Engineer: An arginine on a loop of the target stands out, ringed by side chains from our nanobody. The target is a peptidase C14 caspase domain-containing protein from Rhizoctonia solani, possibly just one domain of it.

Target sequence: MTWPDSGGKSMTLKGAVEDRPNAQTFLNNFTPGIRVEPLKNARREEIEAQIRKIQDDPPPLAVVYFQGHGEPGYGDLKYITDDRKEDGTLEGLTNQDMLRMFSKVNTRTTSMVITDFCYSGNLFRLQYCLNLTPDGNGFHWLETTEWKEDNKTGPKYRVASPMLHVAGSLEWQETFETRSRGGYLTNTLAKLQPSSLPTFLYQLRQGVDGHMKDAKTHRTKPLRQDATQVPQIFCSFKLPLDDDGIFTQLYPAIDEHVLSES

Starting nanobody: QVQLQESGGGLVQAGGSLRLSCAVSGIIFSDYTMYWYRQAPGKQRELVAIIFVPGYKSYADSAKGRFTISRDNTKNTVYLQMDNLKPEDTAVYYCNALNPDGEYWGQGTQVTVSS

The predicted pose of the binder on its target:
Amino acid sequence: MTWPDSGGKSMTLKGAVEDRPNAQTFLNNFTPGIRVEPLKNARREEIEAQIRKIQDDPPPLAVVYFQGHGEPGYGDLKYITDDRKEDGTLEGLTNQDMLRMFSKVNTRTTSMVITDFCYSGNLFRLQYCLNLTPDGNGFHWLETTEWKEDNKTGPKYRVASPMLHVAGSLEWQETFETRSRGGYLTNTLAKLQPSSLPTFLYQLRQGVDGHMKDAKTHRTKPLRQDATQVPQIFCSFKLPLDDDGIFTQLYPAIDEHVLSES
Amino acid sequence: QVQLQESGGGLVQAGGSLRLSCAVSGIIFSDYTMYWYRQAPGKQRELVAIIFVPGYKSYADSAKGRFTISRDNTKNTVYLQMDNLKPEDTAVYYCNALNPDGEYWGQGTQVTVSS
Repeated sequence: MTWPDSGGKSMTLKGAVEDRPNAQTFLNNFTPGIRVEPLKNARREEIEAQIRKIQDDPPPLAVVYFQGHGEPGYGDLKYITDDRKEDGTLEGLTNQDMLRMFSKVNTRTTSMVITDFCYSGNLFRLQYCLNLTPDGNGFHWLETTEWKEDNKTGPKYRVASPMLHVAGSLEWQETFETRSRGGYLTNTLAKLQPSSLPTFLYQLRQGVDGHMKDAKTHRTKPLRQDATQVPQIFCSFKLPLDDDGIFTQLYPAIDEHVLSES
Repeated sequence: QVQLQESGGGLVQAGGSLRLSCAVSGIIFSDYTMYWYRQAPGKQRELVAIIFVPGYKSYADSAKGRFTISRDNTKNTVYLQMDNLKPEDTAVYYCNALNPDGEYWGQGTQVTVSS
């Protein structure tokens, strides 16, 4: 089952070649020594199997990096997989599918999840979002609307494990890519070094904005002028904002927390 | 049988302190994320604090800087230290345990803060 190429009318993964080395560069810089298991053109079952491995042999830190497409025109799909219906119709994971899968992540594991696909937003309904202060000169943690709503109603699926989520966009925004650069989020991440969370988010937003500006000035095929992509950071808890070493602290030891081969 | 038993509630004057405890049996306590919720009469339940298994802590904005959650895995107990109490903290406080295998609630303990 394959996605057909038909004269520029079909969706193609034009940035996939650049995304893999860029994602690897980011992981090498931010989580050195972590074992990477890539899934190329992953089907739903393959993604679920990888999450199940984290459940069955829980590491102290799991980094889950999603690269791909989330098209709003395909019903409730949030992340498009390689699965296809017999007629070629796209299939994938919904918001509820993603929540269900990560609700099963062992509470001993801290997750860092990166979503470089459209409309991700606060997909995991985490408590805190890192926002600019009113004067625009810093960042602070604010409780999310999703969290406040869920506290009142008790949602069907909750992520009980601690999570840091780097979302490529707001829930109503697209993410963007080009053939030469790959996804703008992933391309930018590859150029960053570990820093404080505010510096990281600022630089991430500046890099993506730079890609957007370049695309809008393209002589023959400019991106539409009202297109935006604003990366977001969500977290289950308030990480310190004045700590340049914060990315090395995502896996603190507690009690008999024993590291498996990771 | 899983049991979550809150204690340490009571009546206290504004500005005072209380320490709530929740003793847990019937589960592997160290495998659960622990929560404190509260519910005032006629109001919806709201989250107060979370302690994750690796040790991260999270607080509602209303509890920020005044409340401290902690746990002791050797005693299978989660605590909520509440300082500088205000009348608006008056509520029944519930502990809650969650992991992929299940979710459990205590029966609650009353906290009343007089002005």

What does the site look like?

Analyst: Every structure and binding outcome here is computed rather than measured. Numbering runs sequentially along each chain, with no antibody scheme. That arginine, R158, faces the nanobody's CDR3. CDR1 lies by the target's T107 and R108, CDR2 covers its P162 and F237, and the framework rests against its W147 and K152. Each candidate is compared with the incumbent, the best design so far.

Engineer: What does L98S do in the nanobody's CDR3?

Analyst: It gives a predicted loss. L98 packs against the target's R158 and A160, whereas serine only grazes T107 and A160. Arginine has a greasy stem below its charged tip, and serine is probably too small to cover it.

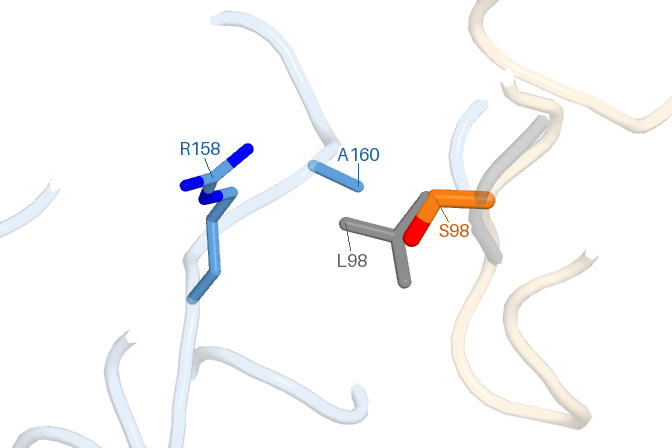
L98S beside target R158 and A160, with the old side chain in gray, the new one in orange and target residues in blue. The close-ups each come from a single predicted structure, whose polar contacts are dashed; the text counts only contacts that most of the models share.

Engineer: And P54L, in CDR2?

Analyst: The calculation disfavors it. Proline sits against the target's P162, while leucine leans on R108 instead. Losing that ring-to-ring fit may be the cost, along with the stiffness proline gives a loop.

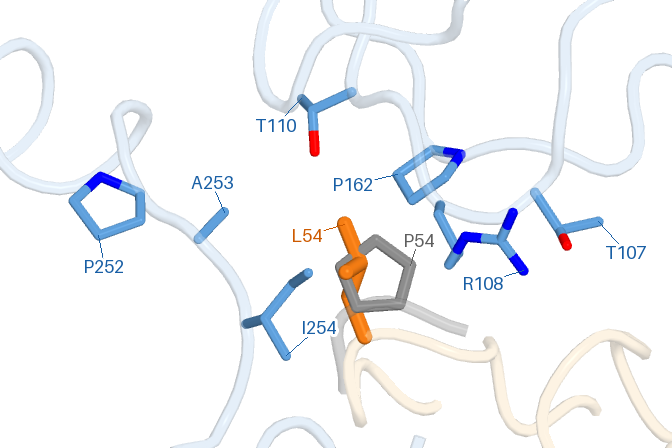
P54L with target R108, P162 and their neighbors.

Engineer: How does P100W fare in CDR3?

Analyst: It is a predicted gain and becomes the incumbent. Proline touches only the target's K104. Tryptophan keeps that contact, spreads across Q55, N106 and T107, and adds a backbone hydrogen bond with K104. A broad, flat ring seems to suit this stretch, where even polar residues offer carbon surface to lie on.

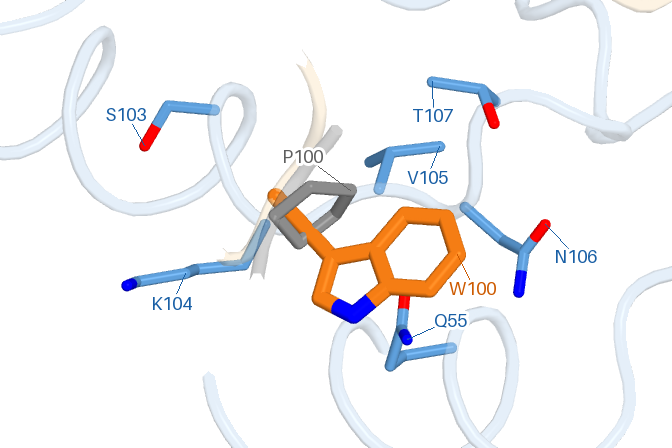
P100W with target Q55 and the stretch from S103 to T107.

Engineer: With W100 in place, what about D31G in CDR1?

Analyst: That edit is disfavored by the calculation. The backbone hydrogen bond to the target's T107 survives, but aspartate's salt bridge with R108 goes. The missing charge could be responsible, or glycine could be loosening the loop.

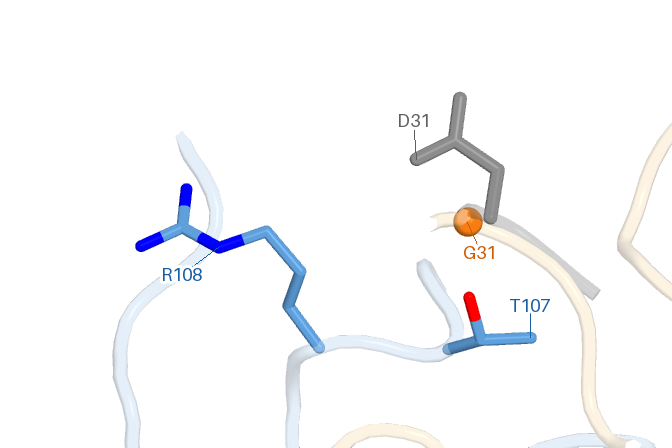
D31G beside target T107 and R108.

Engineer: And D31E at the same position?

Analyst: The prediction is about level, so D31 stays. Glutamate keeps the backbone bond to T107, yet it too lacks the salt bridge, so that pairing alone cannot explain the glycine result. A negative charge near R108 may suffice, or simply having a side chain. Elsewhere, the nanobody's T33 and S58 pick up contacts with the target's A160 and Q127, while its D61 nears the like-charged E143, which blurs the comparison.

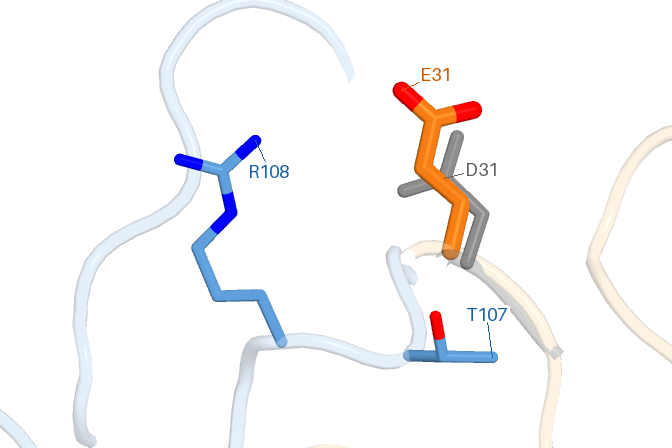
D31E beside target T107 and R108.

Engineer: What comes of N96D in CDR3?

Analyst: The calculation is indifferent, and N96 stays. Its hydrogen bond to the target's R158 becomes a salt bridge, but the nanobody's E103 already pairs with that arginine, so another acid may add little. Farther off, the nanobody's D61 loses a salt bridge with the target's K238 and approaches E143, which could offset any benefit.

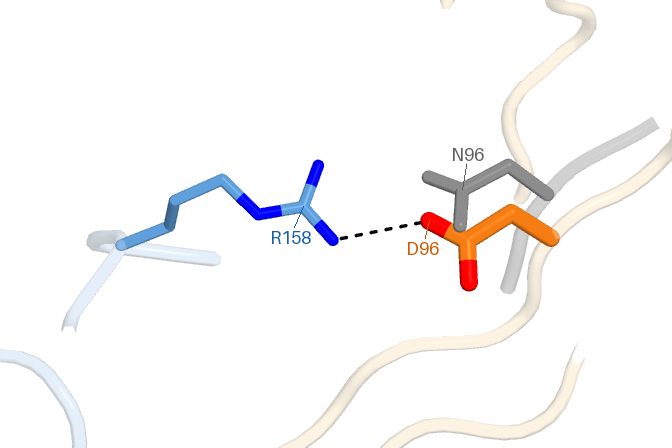
N96D beside target R158.

Engineer: What about G55K in CDR2?

Analyst: That brings a large predicted loss. Neither glycine nor lysine holds a steady contact with the target, so local contacts do not explain it, but the nanobody shifts its pose. Glycine can adopt backbone angles that strain other residues, and the turn after P54 may depend on that.

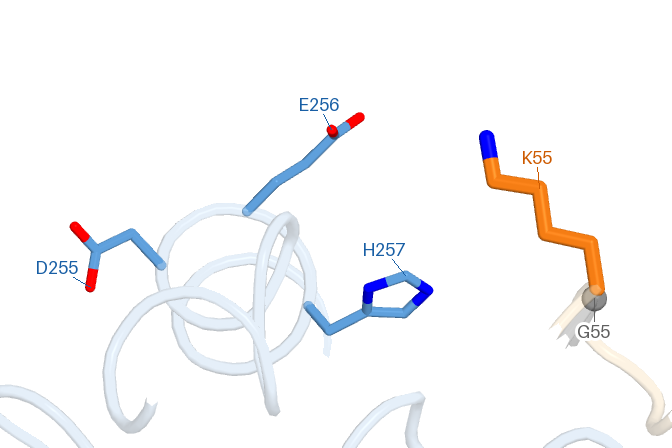
G55K with target D255, E256 and H257.

Engineer: How is V53T, in the same loop?

Analyst: It is disfavored by the calculation. Valine packs against the target's T107 and R108. Threonine, almost the same shape, still touches T107 and forms hydrogen bonds to it and to the backbone of both residues, but no longer packs against R108. Those bonds may not repay the cost of stripping water from a hydroxyl and giving up a methyl.

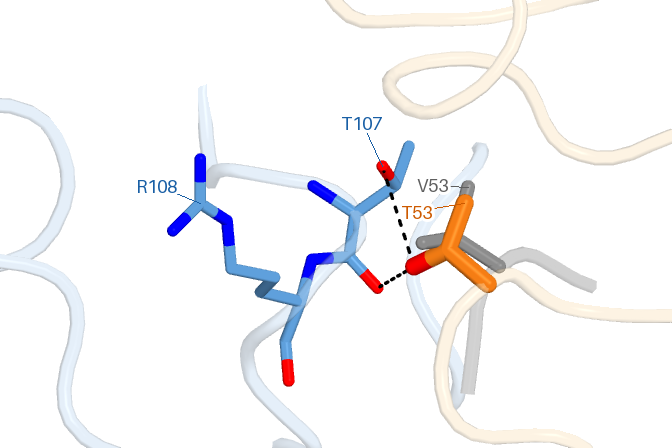
V53T beside target T107 and R108.

Engineer: And E103D in CDR3?

Analyst: There is no appreciable predicted change, so E103 remains. Both acids form a salt bridge with the target's R158. The arginine's long, flexible side chain can presumably accommodate a partner one carbon shorter.

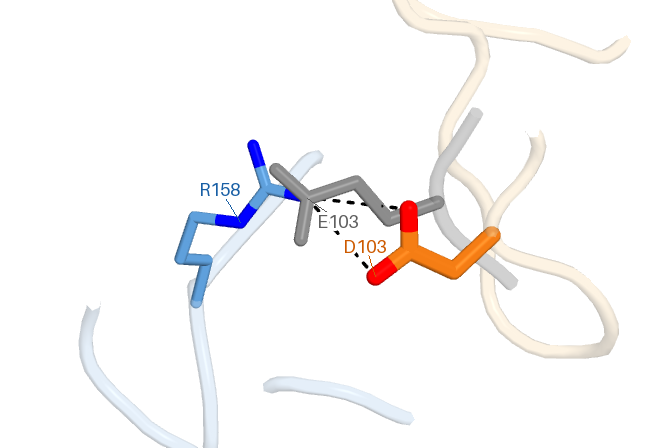
E103D beside target R158.

Engineer: What happens with Y59A in CDR2?

Analyst: It comes out about even in the calculation, and Y59 is kept. Tyrosine makes a backbone hydrogen bond with the target's Y128. Alanine preserves it and adds one with Q127. This position appears to work through its main chain, with little need for the ring.

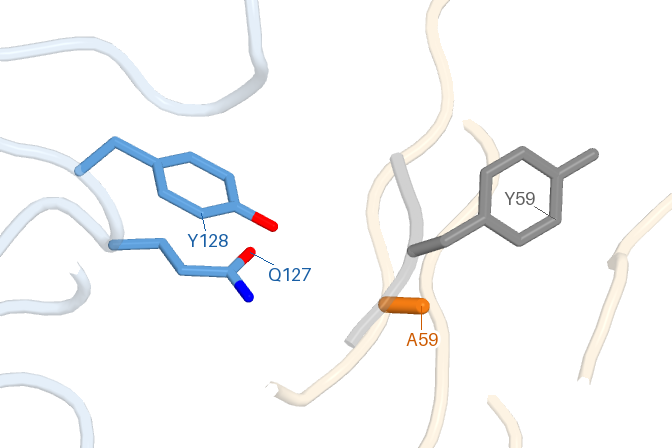
Y59A beside target Q127 and Y128.

Engineer: And Y56F, also in CDR2?

Analyst: The calculation favors it, so the incumbent now carries P100W+Y56F. Tyrosine packs against the target's P162 and F237, and phenylalanine extends that to L250 and P252. These are all nonpolar, so dropping the hydroxyl plausibly lets the ring settle further among them. Its neighbors adjust too: the nanobody's P54 reaches P252, while its F52 slips off F237.

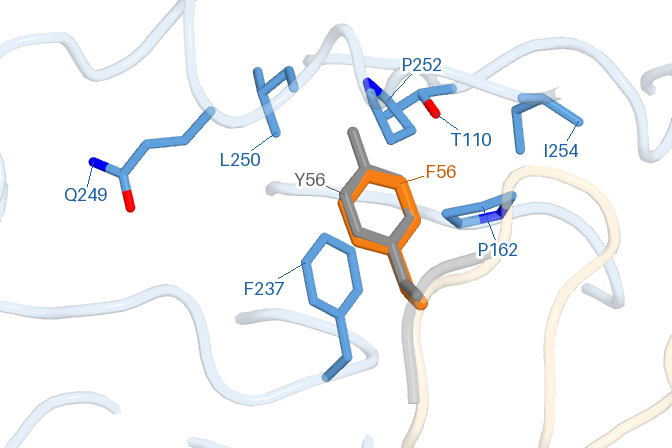
Y56F with target P162, F237, L250, P252 and nearby residues.

Engineer: How does P54L do alongside F56?

Analyst: It is again a predicted loss. Leucine retains the contact with the target's P252 but trades P162 for R108, and the nanobody's F56 loses L250. New hydrogen bonds from the nanobody's S30 to R108 evidently do not compensate. Leaving P162 is common to both backgrounds, which suggests that proline's fit there matters.

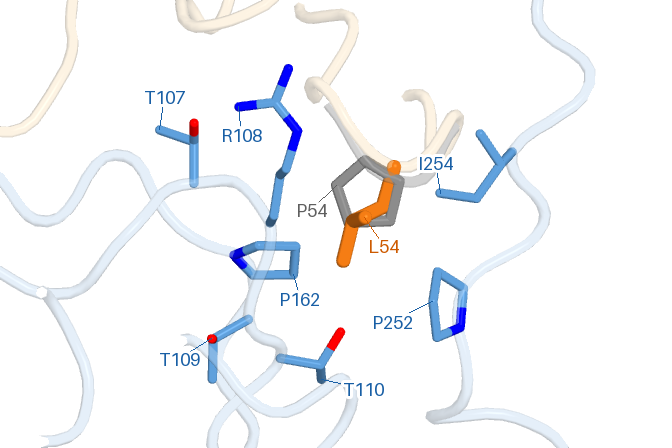
P54L with target R108, P162, P252 and their neighbors.

Engineer: What about T33S in CDR1?

Analyst: That one is disfavored by the calculation. Both residues hydrogen-bond to the backbone of the target's A160, so the contacts do not account for the difference. Threonine's extra methyl might hold the hydroxyl in position or fill a small gap.

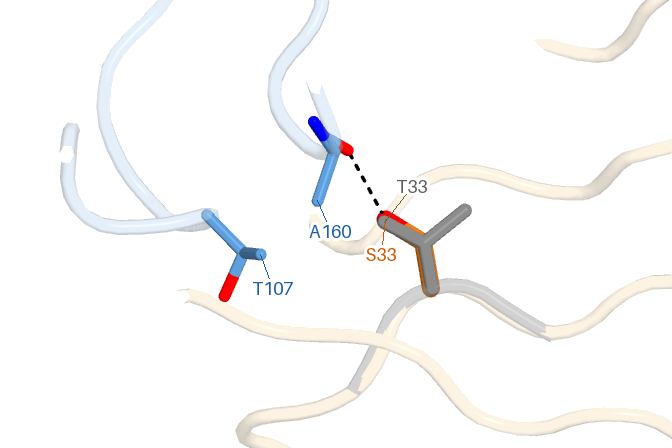
T33S beside target T107 and A160.

Engineer: And E103W in CDR3?

Analyst: The predicted loss is large. Tryptophan lies against the target's R158, but the salt bridge disappears, as does the hydrogen bond from the nanobody's N96 to that arginine. Since aspartate is tolerated here, the likely need is an acid compact enough to leave the neighboring bond intact.

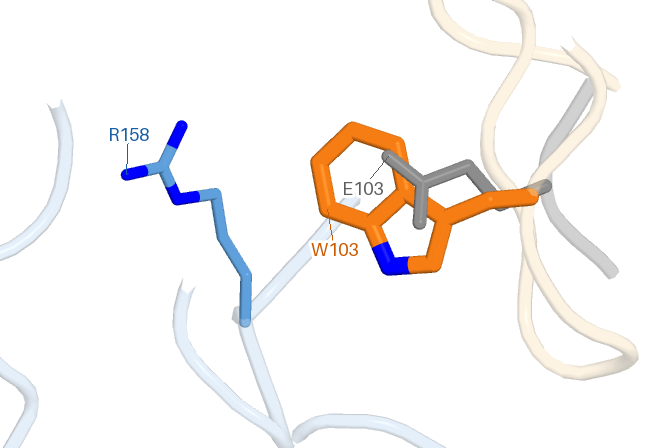
E103W beside target R158.

Engineer: What does F56R do in CDR2?

Analyst: It yields a predicted loss. Arginine still touches the target's F237 and hydrogen-bonds to the backbone of Q249, but gives up P162, L250 and P252. With phenylalanine also ahead of tyrosine, the inference is that this patch prefers nonpolar coverage to a polar tip.

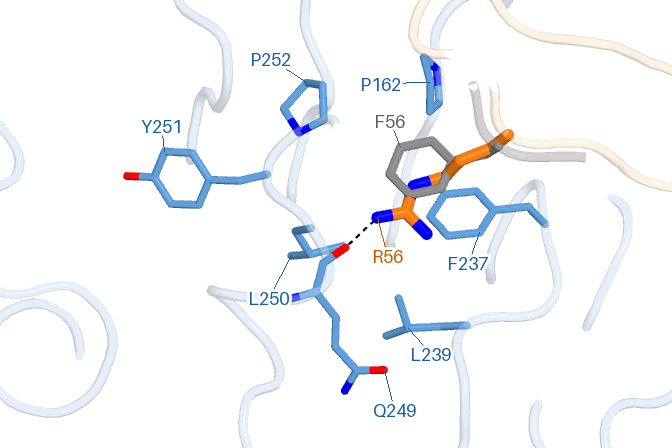
F56R with target P162, F237 and the stretch from Q249 to P252.

Engineer: And S58D, further along CDR2?

Analyst: It is favored by the calculation and joins the incumbent. Serine hydrogen-bonds to the target's Q127 and Y128 and touches F237. Aspartate lets go of Q127, keeps the Y128 bond, packs against Y128, F237 and K238, and bonds to the backbone of K238. A carboxylate is a strong hydrogen-bond acceptor, and the nearby lysine may welcome its charge, though no salt bridge appears between them.

The surroundings move as well. The nanobody's Y59 switches its backbone bond from Y128 to K238, its F52 regains F237 while leaving A160, its R45 bonds with the target's N151, and its D61 draws away from E143. The benefit may be spread across this rearrangement.

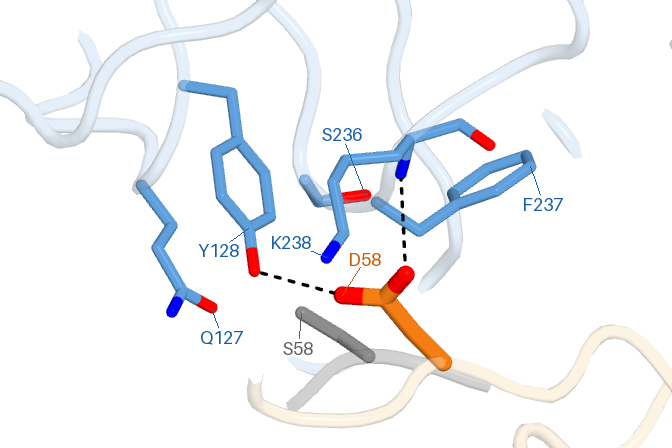
S58D with target Q127, Y128, S236, F237 and K238.

Engineer: Which design comes out best overall?

Analyst: The one carrying P100W+Y56F+S58D. It shows a large predicted gain over the start, and its interface is modelled with confidence.

Final nanobody: QVQLQESGGGLVQAGGSLRLSCAVSGIIFSDYTMYWYRQAPGKQRELVAIIFVPGFKDYADSAKGRFTISRDNTKNTVYLQMDNLKPEDTAVYYCNALNWDGEYWGQGTQVTVSS

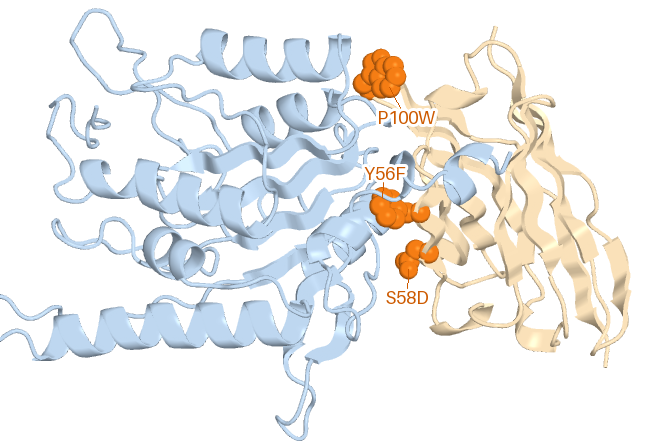
The whole final complex, with the target in pale blue, the nanobody in pale orange and the side chains that differ from the start as orange spheres.

Engineer: So what does this target want from a binder?

Analyst: The predictions favor ring-shaped side chains on two surfaces. One is tryptophan at nanobody position 100, across the target's Q55, K104, N106 and T107. The other is phenylalanine at 56, among the target's P162, F237, L250 and P252, with P54 beside it. F52 shares that region, though no candidate tests it.

Around the target's R158, they favor leucine at 98 and either acid at 103, with asparagine or aspartate at 96. Aspartate at 58 suits the target's Y128 and the backbone of K238. Either acid serves at 31, near R108, threonine is preferred to serine at 33, and the ring at 59 looks dispensable.

The calculation argues against shrinking L98, stripping the side chain from 31, putting leucine at 54, or adding polar groups at 53 and 56, even when they bring new hydrogen bonds. The heaviest predicted penalties come from replacing the acid at 103 with a bulky ring and replacing G55 with lysine, so both that acid and that glycine are worth preserving.